A tryptophan near the N-terminus of kynureninase from Rhodobacterales offers a broad aromatic face at one edge of the site addressed here by a 63-residue minibinder. All structures and changes in binding are computed rather than measured.

Target sequence: MDIWDDIDLGDIRRHSIALSEMFIAEVEALCPMLTLASPRDPSARGSQASFQFEHGYAAMQALIAQGVIGDFRAPDLMRFGFAPLYIGADDVKEAARRLAHVMQNRLWDDSVYQARAAVT

Starting binder: SEEDLTPREKFMFKLFKKLAKKFGVEVKSISDAEEVMDKVDGLNTPESDVLWNLALFFVNKHR

In silico complex, binder last:
Amino acid sequence: MDIWDDIDLGDIRRHSIALSEMFIAEVEALCPMLTLASPRDPSARGSQASFQFEHGYAAMQALIAQGVIGDFRAPDLMRFGFAPLYIGADDVKEAARRLAHVMQNRLWDDSVYQARAAVT
Amino acid sequence: SEEDLTPREKFMFKLFKKLAKKFGVEVKSISDAEEVMDKVDGLNTPESDVLWNLALFFVNKHR
């Protein structure tokens, strides 16, 4: 018998959902320019949280550089995941704060992203 | 690279590989994480949700 058969994935998922709800609440409070793109019902969205932003690629790159876990899906979706094995509530609040820092200070509006787009 | 993983991350990588195998993907290295993430994207079960989150972590770690 594999020891992984004893891991309760349902409990892990429930915890991930709770973290996602905390993240969504924090981000919507701090970042009114972002639009929630995931269903609000956690039973419908699972534990993934997605936000829409016109310059989402640049914003996500700036955020990843600060150590926040996420990805970008064209044309404008910033996606975030929550694995309780490596993060807790304090990490979620810190991630939301770093995202707010990126958005409020327009760190996505950086010549690095313009220079990258201009280079062929 | 895999050699740079902490003990916790190595544990997570073992779980990631085992779950990915249940979805038909044999993970050889961290660079396979994006393929796994795409394979289970939109599946809303405990296994696929946990796997998606682990894949996202390793996609970010690989950068």

The binder's first helix lies against that tryptophan, Trp4. Its second helix and the following loop present acidic side chains to the target's Arg73 and Arg79. Its third helix runs from the target's Leu9 and Arg13 across Phe80 to Ala83 and on to Ile69. Each variant is made from the incumbent, the best design so far, and substitutions are always in the binder.

The first variant combines Pro46Ser, Leu56Val and Asn60Asp in the third helix. Pro46 rests on the target's Leu9, Gly10 and Arg13; Leu56 covers target Ile69, Gly70, Asp71 and Phe80; Asn60 touches Ile69 and hydrogen-bonds to the Gly70 backbone. This variant is a weaker predicted binder than the incumbent. Ser46 keeps only Leu9, Val56 just grazes Ile69, and Asp60 loses the hydrogen bond. Any of these losses could be responsible.

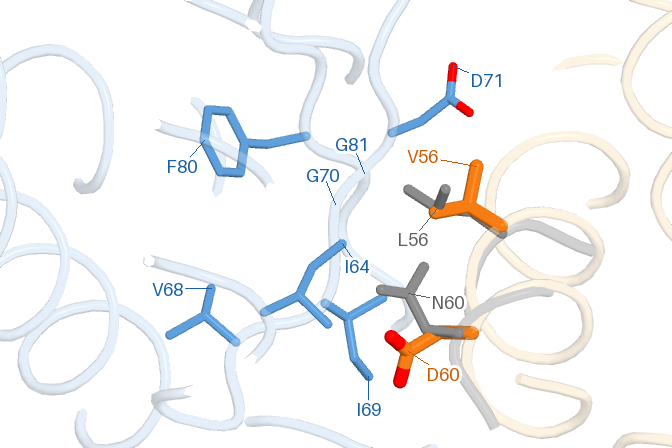
Leu56Val and Asn60Asp near target Ile69, Gly70 and Phe80, with old side chains gray, new ones orange and target residues blue. These views use one predicted model apiece and draw its polar contacts as dashes; a bond that most other predictions lack is treated as absent in the text.

Asn44Asp alters a loop residue that hydrogen-bonds to the target's Arg13 and Ser43 backbone. Introduced into the incumbent, it preserves predicted binding. Asp44 forms a salt bridge with Arg13 while the binder's Asp49 loses its own, so the charge pairing seems merely to move.

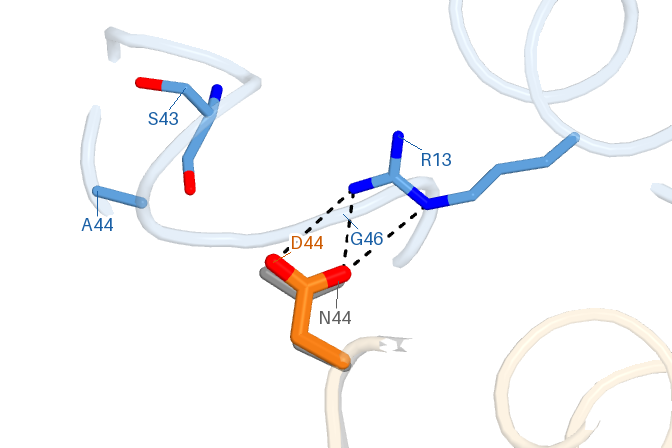
Asn44Asp beside target Arg13 and Ser43.

Next come Phe11Val, Leu54Phe and Leu56Asn. Phe11 lies on the target's Trp4, Leu54 has no consistent target contact, and Leu56 covers the patch around target Ile69. Against the incumbent, the prediction is far worse. No reliable bound arrangement emerges. A polar asparagine plausibly suits that patch poorly, but its effect cannot be separated from the others.

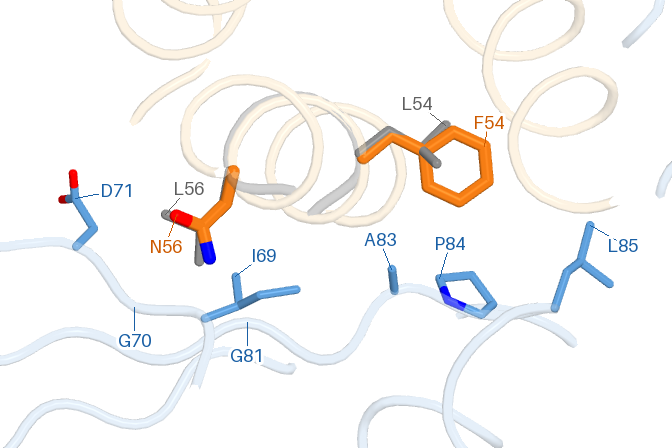
Leu56Asn and Leu54Phe with target Ile69, Asp71 and Leu85.

Phe11Glu, Asn44Pro and Phe57Tyr change the contact with target Trp4, the loop's hydrogen bonds, and a third-helix ring lying against target Ile69 and Tyr86. This sequence is expected to bind about as tightly as the incumbent. Glu11 touches the target's Ile3 and Trp4, Pro44 meets its Ala44 and makes a backbone hydrogen bond to Arg13, and Tyr57 keeps the ring's partners. Gains and losses may be cancelling.

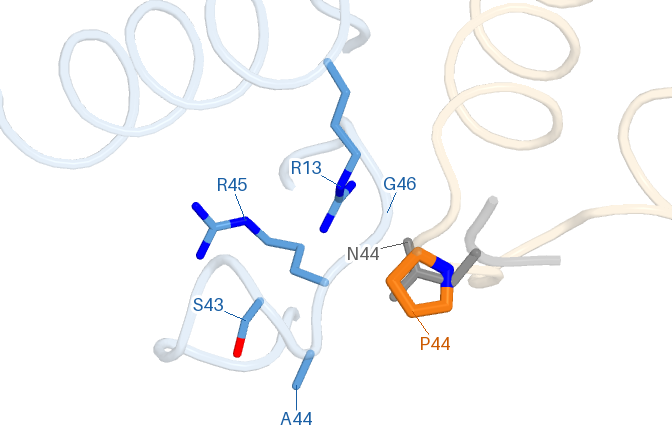
Asn44Pro near target Arg13 and Ala44.

Asp38Ser removes a second-helix carboxylate paired with the target's Arg73. The variant is essentially no different from the incumbent in predicted binding. Ser38 makes no lasting contact, but the binder's Asp41 picks up Arg73, which probably compensates.

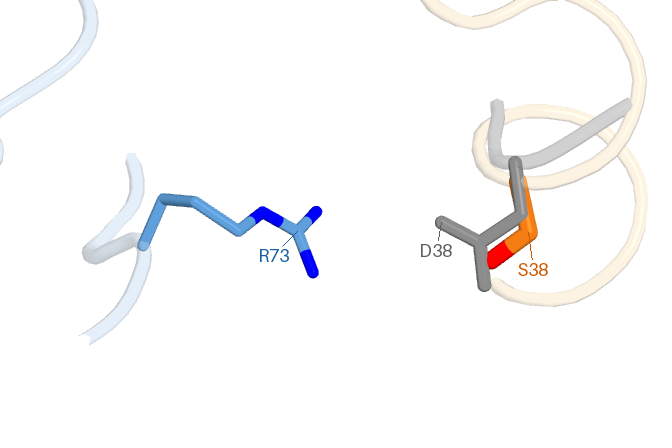
Asp38Ser opposite target Arg73.

Asn44Phe, Leu56Ala and Phe57Asn replace the loop's partner for target Arg13 and both large hydrophobic side chains against target Ile69. Together they sharply loosen predicted binding, and the binder cannot be placed with confidence. Stripping nonpolar surface from adjacent positions is a likely cause, though Phe44 may contribute.

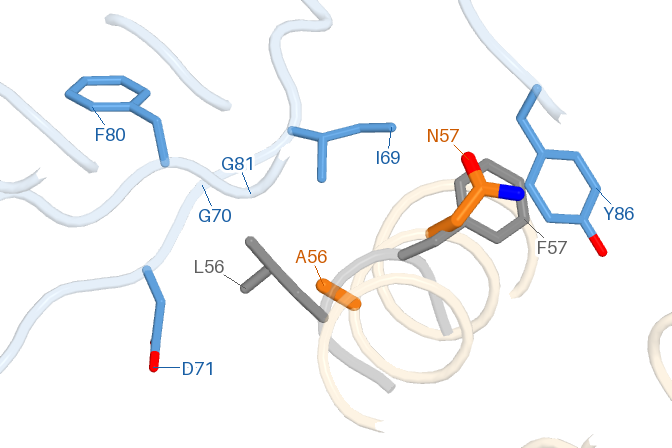
Leu56Ala and Phe57Asn near target Ile69, Phe80 and Tyr86.

Leu19Phe, Pro46Gln and Asn60Glu follow. Leu19, in the first helix, only brushes the target's Leu9; Pro46 sits against Leu9, Gly10 and Arg13; Asn60 bonds to the target's Gly70 backbone. The computed result is far worse than the incumbent's. With no dependable complex to inspect, the cause is uncertain, though the first variant also altered positions 46 and 60.

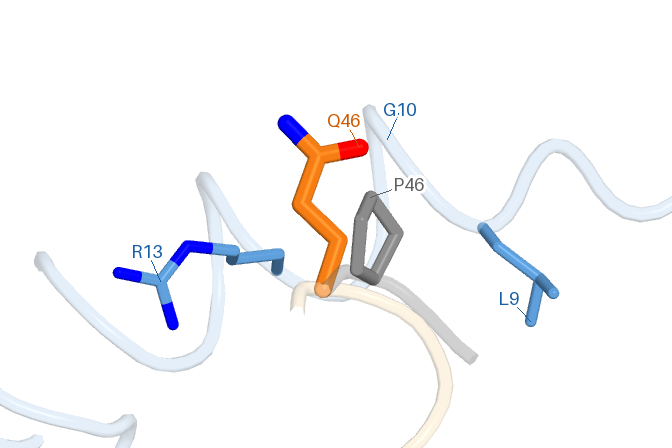
Pro46Gln beside target Leu9, Gly10 and Arg13.

Leu54Lys puts a charge at a third-helix position with no regular target partner. The sequence is predicted to bind more loosely, and its placement becomes uncertain. Interface contacts do not explain this; the leucine may support the binder's own fold.

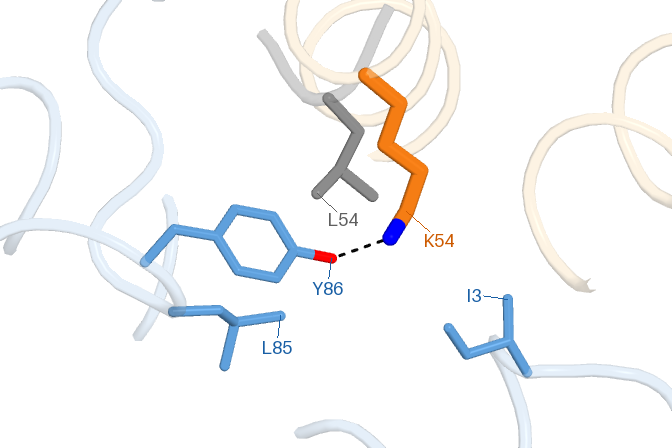
Leu54Lys with target Ile3, Leu85 and Tyr86.

Met12Trp, Lys18Arg and Asn53Gln arrive together. In the first helix, Met12 touches the target's Tyr86, and Lys18 its Asp2 and Trp4. In the third, Asn53 lies over target Gly81 to Ala83, hydrogen-bonding to Ser47 and the Phe82 backbone. This variant is comparable to the incumbent in modelled binding. Trp12 adds target Leu85, Arg18 keeps the lysine's partners, and Gln53 trades the Phe82 hydrogen bond for one to target Ser16, apparently with little net effect.

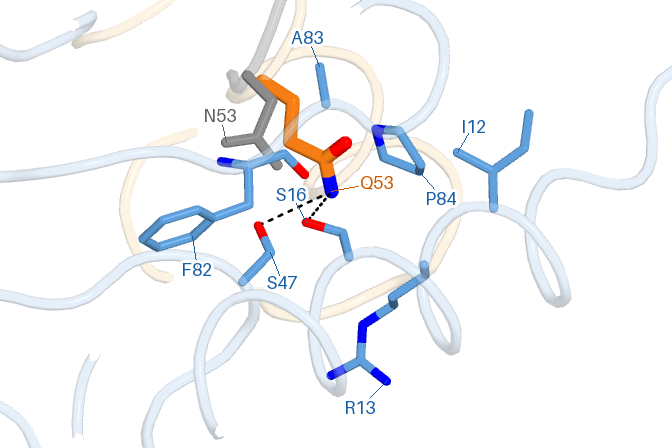
Asn53Gln among target Ser16, Ser47, Phe82 and Ala83.

Arg8Gln changes a first-helix residue that hydrogen-bonds to the backbone of the target's Leu85. The substitution leaves predicted binding about where it was. Glutamine makes the same bond, suggesting that the positive charge is dispensable.

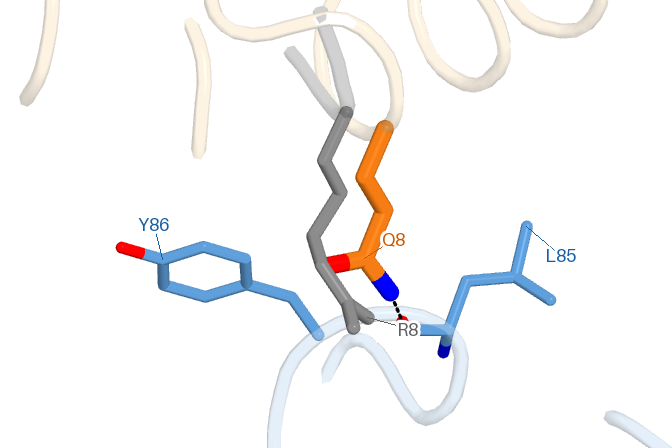
Arg8Gln near target Leu85 and Tyr86.

Val50Met lengthens a third-helix side chain nestled against the target's Leu9 and Ile12. The prediction is equivalent to the incumbent's. Methionine meets the same residues, so this nonpolar spot seems to accept extra length without rewarding it.

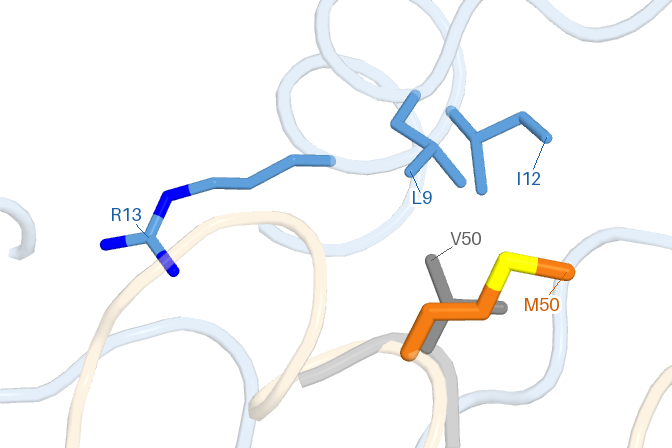
Val50Met against target Leu9 and Ile12.

Phe57Tyr, now alone, adds a hydroxyl to the ring that contacts target Ile69 and Tyr86. The sequence is predicted to bind more tightly and becomes the incumbent. Tyr57 keeps both partners, while the binder's Asn53 gains a backbone hydrogen bond with Tyr86 and its Phe11 reaches target Ile7. The Tyr86 bond also appeared in the earlier variant carrying Tyr57, so tyrosine may seat this region better, a benefit perhaps masked there by the accompanying substitutions.

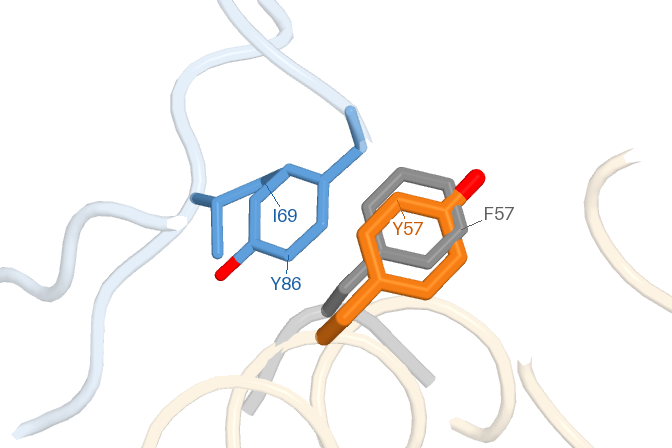
Phe57Tyr with target Ile69 and Tyr86.

Met37Lys alters a second-helix residue in marginal contact with the target's Asp71 and Arg79. This variant is a weaker predicted binder than the Tyr57 incumbent. Lys37 forms a salt bridge with Asp71 but sits close to target Arg73 and Arg79, whose repulsion probably outweighs it. The binder's Pro46 also slips off target Leu9 and Gly10.

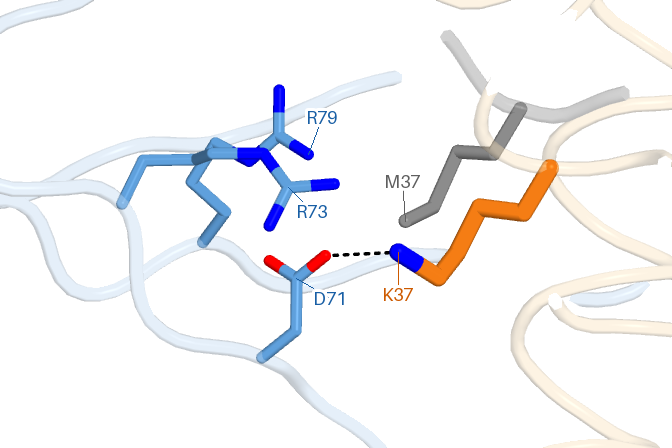
Met37Lys among target Asp71, Arg73 and Arg79.

Leu15Trp, Glu34Met and Met37Gln span the first two helices. Leu15 touches the target's Trp4 and Ile7, Glu34 has no steady partner, and Met37 skims target Asp71 and Arg79. The combination greatly loosens predicted binding. Trp15 trades Ile7 for target Leu9, Met34 stays unengaged, and Gln37 hydrogen-bonds to Asp71. The binder's Pro46 loses Leu9 and Gly10, and its Trp52 loses target Phe80, so the bulky tryptophan may be displacing the third helix, although no variant tests it alone.

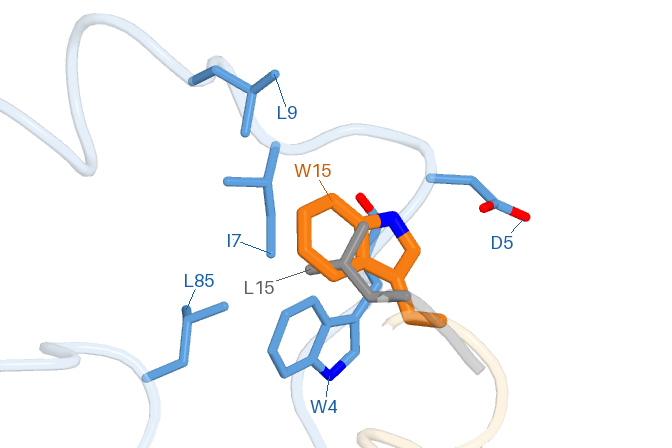
Leu15Trp near target Trp4, Ile7 and Leu9.

In the variant with Arg8Trp, Phe11Lys and Asn44Leu, the outgoing arginine bonds to the target's Leu85 backbone, the phenylalanine touches its Ile3, Trp4 and Ile7, and the asparagine bonds to its Arg13 and Ser43. The prediction is better than the incumbent's, and all three substitutions are carried forward. Trp8 keeps the Leu85 bond and leans on Trp4, Lys11 touches Ile3 and makes a backbone hydrogen bond to Trp4, and Leu44 settles against target Ala44 and Arg45. New nonpolar contact may explain the gain, but no single substitution can be credited.

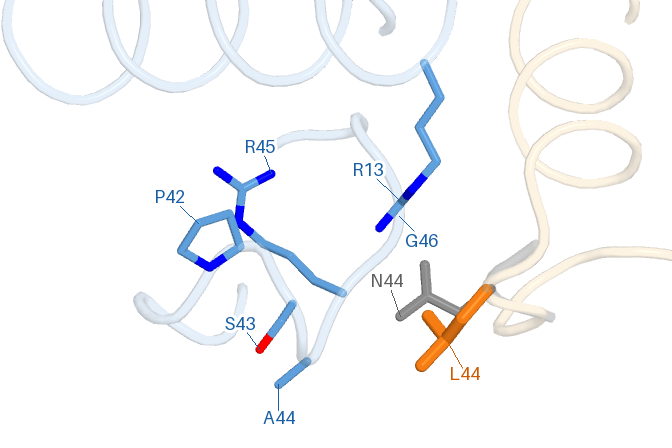
Asn44Leu beside target Arg13, Ala44 and Arg45.

Asp41Glu, Asn53Ile and Leu56Ser change the loop's salt bridge to target Arg79, the residue over target Gly81 to Ala83, and the leucine between target Ile69 and Phe80. The sequence is expected to bind far more loosely than the incumbent, and no trustworthy complex is obtained. Losing Leu56 again is a plausible cause, though a β-branched isoleucine in the helix could also hurt.

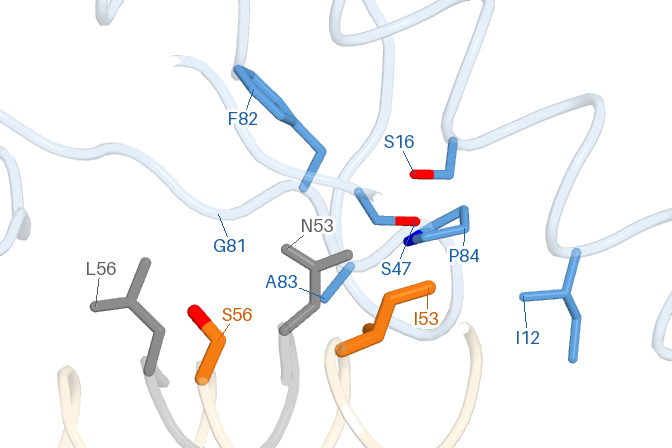
Asn53Ile and Leu56Ser near target Ser47, Gly81, Phe82 and Ala83.

Asn53Leu swaps the amide that hydrogen-bonds to the target's Ser47 and Phe82 backbone for a hydrocarbon of similar shape. This variant is a stronger predicted binder and becomes the incumbent. Leu53 fits against target Ser47, Gly81, Phe82 and Ala83 and retains the backbone bond with Tyr86, while the binder's Trp52 regains target Phe80. Hydrogen bonds to Ser47 are lost, from the binder's Asp49 too, suggesting that snug nonpolar packing is worth more here than burying polar groups.

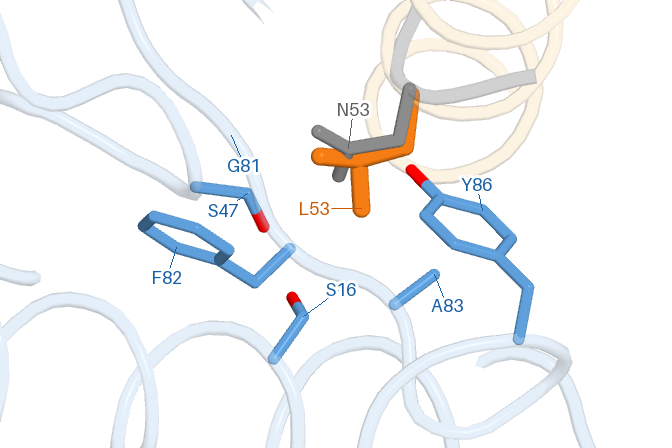
Asn53Leu among target Ser47, Gly81, Phe82 and Ala83.

Thr45Ser trims a loop residue that scarcely reaches the target's Arg13. Built into the incumbent, it preserves predicted binding and is not retained. Ser45 is just as peripheral, and although the binder's Asp49 recovers its hydrogen bonds to target Ser47, they bring no evident benefit.

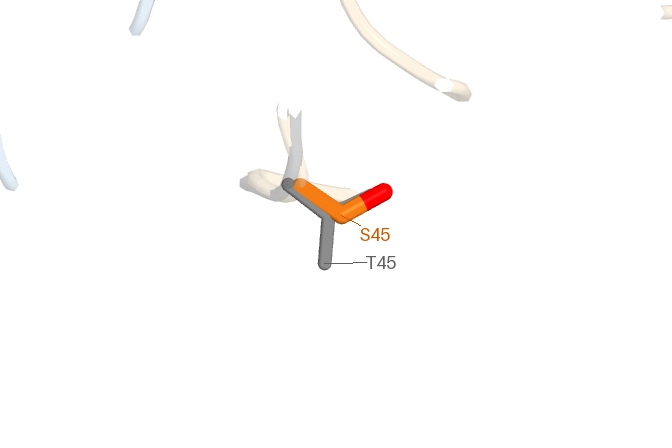
Thr45Ser, with no target residue close enough to be drawn.

Leu15His, Leu53Ile and Leu56His replace leucines that contact, respectively, the target's Trp4, its Ser47 and Gly81 to Ala83, and its patch around Ile69. Against the incumbent, the prediction is far worse. The binder shifts: His15 hydrogen-bonds to target Asp6, Ile53 moves to target Ile12, Pro84 and Leu85, and His56 moves to target Ala83 and Tyr86. The third helix appears to have lost its seat, though the blame cannot be apportioned.

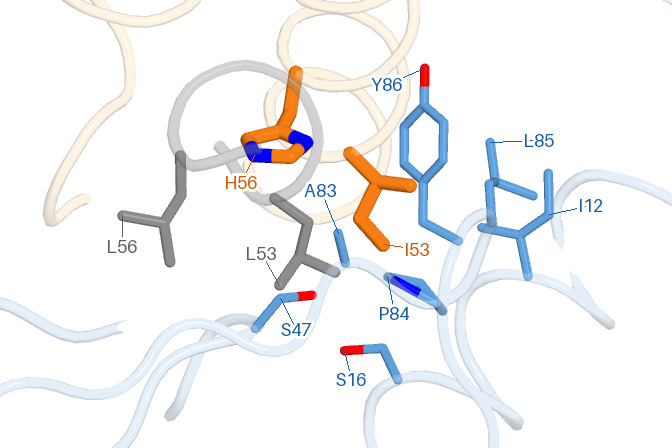
Leu53Ile and Leu56His with target Ile12, Ala83, Leu85 and Tyr86.

The best design overall carries Arg8Trp, Phe11Lys, Asn44Leu, Asn53Leu and Phe57Tyr. It is predicted to bind far better than the starting binder, with a confidently modelled interface.

Final binder: SEEDLTPWEKKMFKLFKKLAKKFGVEVKSISDAEEVMDKVDGLLTPESDVLWLLALYFVNKHR

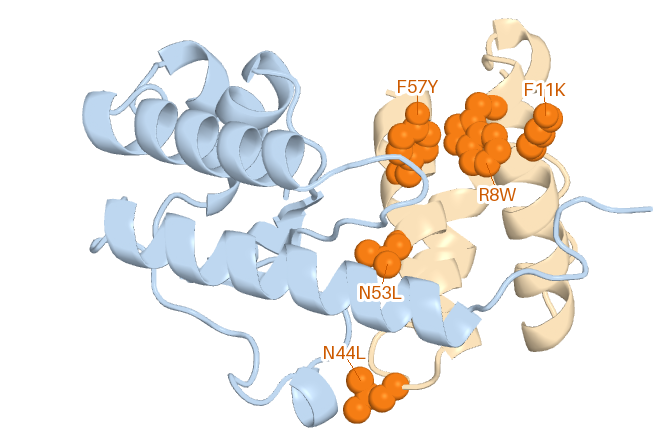
The final complex, with the target pale blue, the binder pale orange and side chains that differ from the start as orange spheres.

The predictions favor a largely nonpolar third helix as the core of the interface. The best-supported choices, each tested alone, are leucine at binder position 53, over the target's Gly81 to Ala83, and tyrosine at 57, against its Ile69 and Tyr86. They also favor keeping Leu56 between target Ile69 and Phe80: every smaller or more polar replacement accompanies weaker predicted binding, though always alongside other substitutions. The same caveat applies to keeping Pro46 against target Leu9 and Asn60 at the Gly70 backbone. The binder's Trp52 and Asp49, never varied, supply an aromatic partner for target Phe80 and a carboxylate for Arg13, while position 50 accepts valine or methionine.

The edges look more permissive. Binder Trp8 and Lys11 beside target Trp4, and Leu44 against target Ala44 and Arg45, are favored as a set. Acidic side chains among binder positions 34, 38 and 41 complement target Arg73 and Arg79, although Asp38 itself is replaceable. The predictions argue against lysine at 37 near those arginines and against lysine at 54, despite that position's lack of steady target contact. More tentatively, they disfavor isoleucine at 53 and tryptophan or histidine in place of Leu15.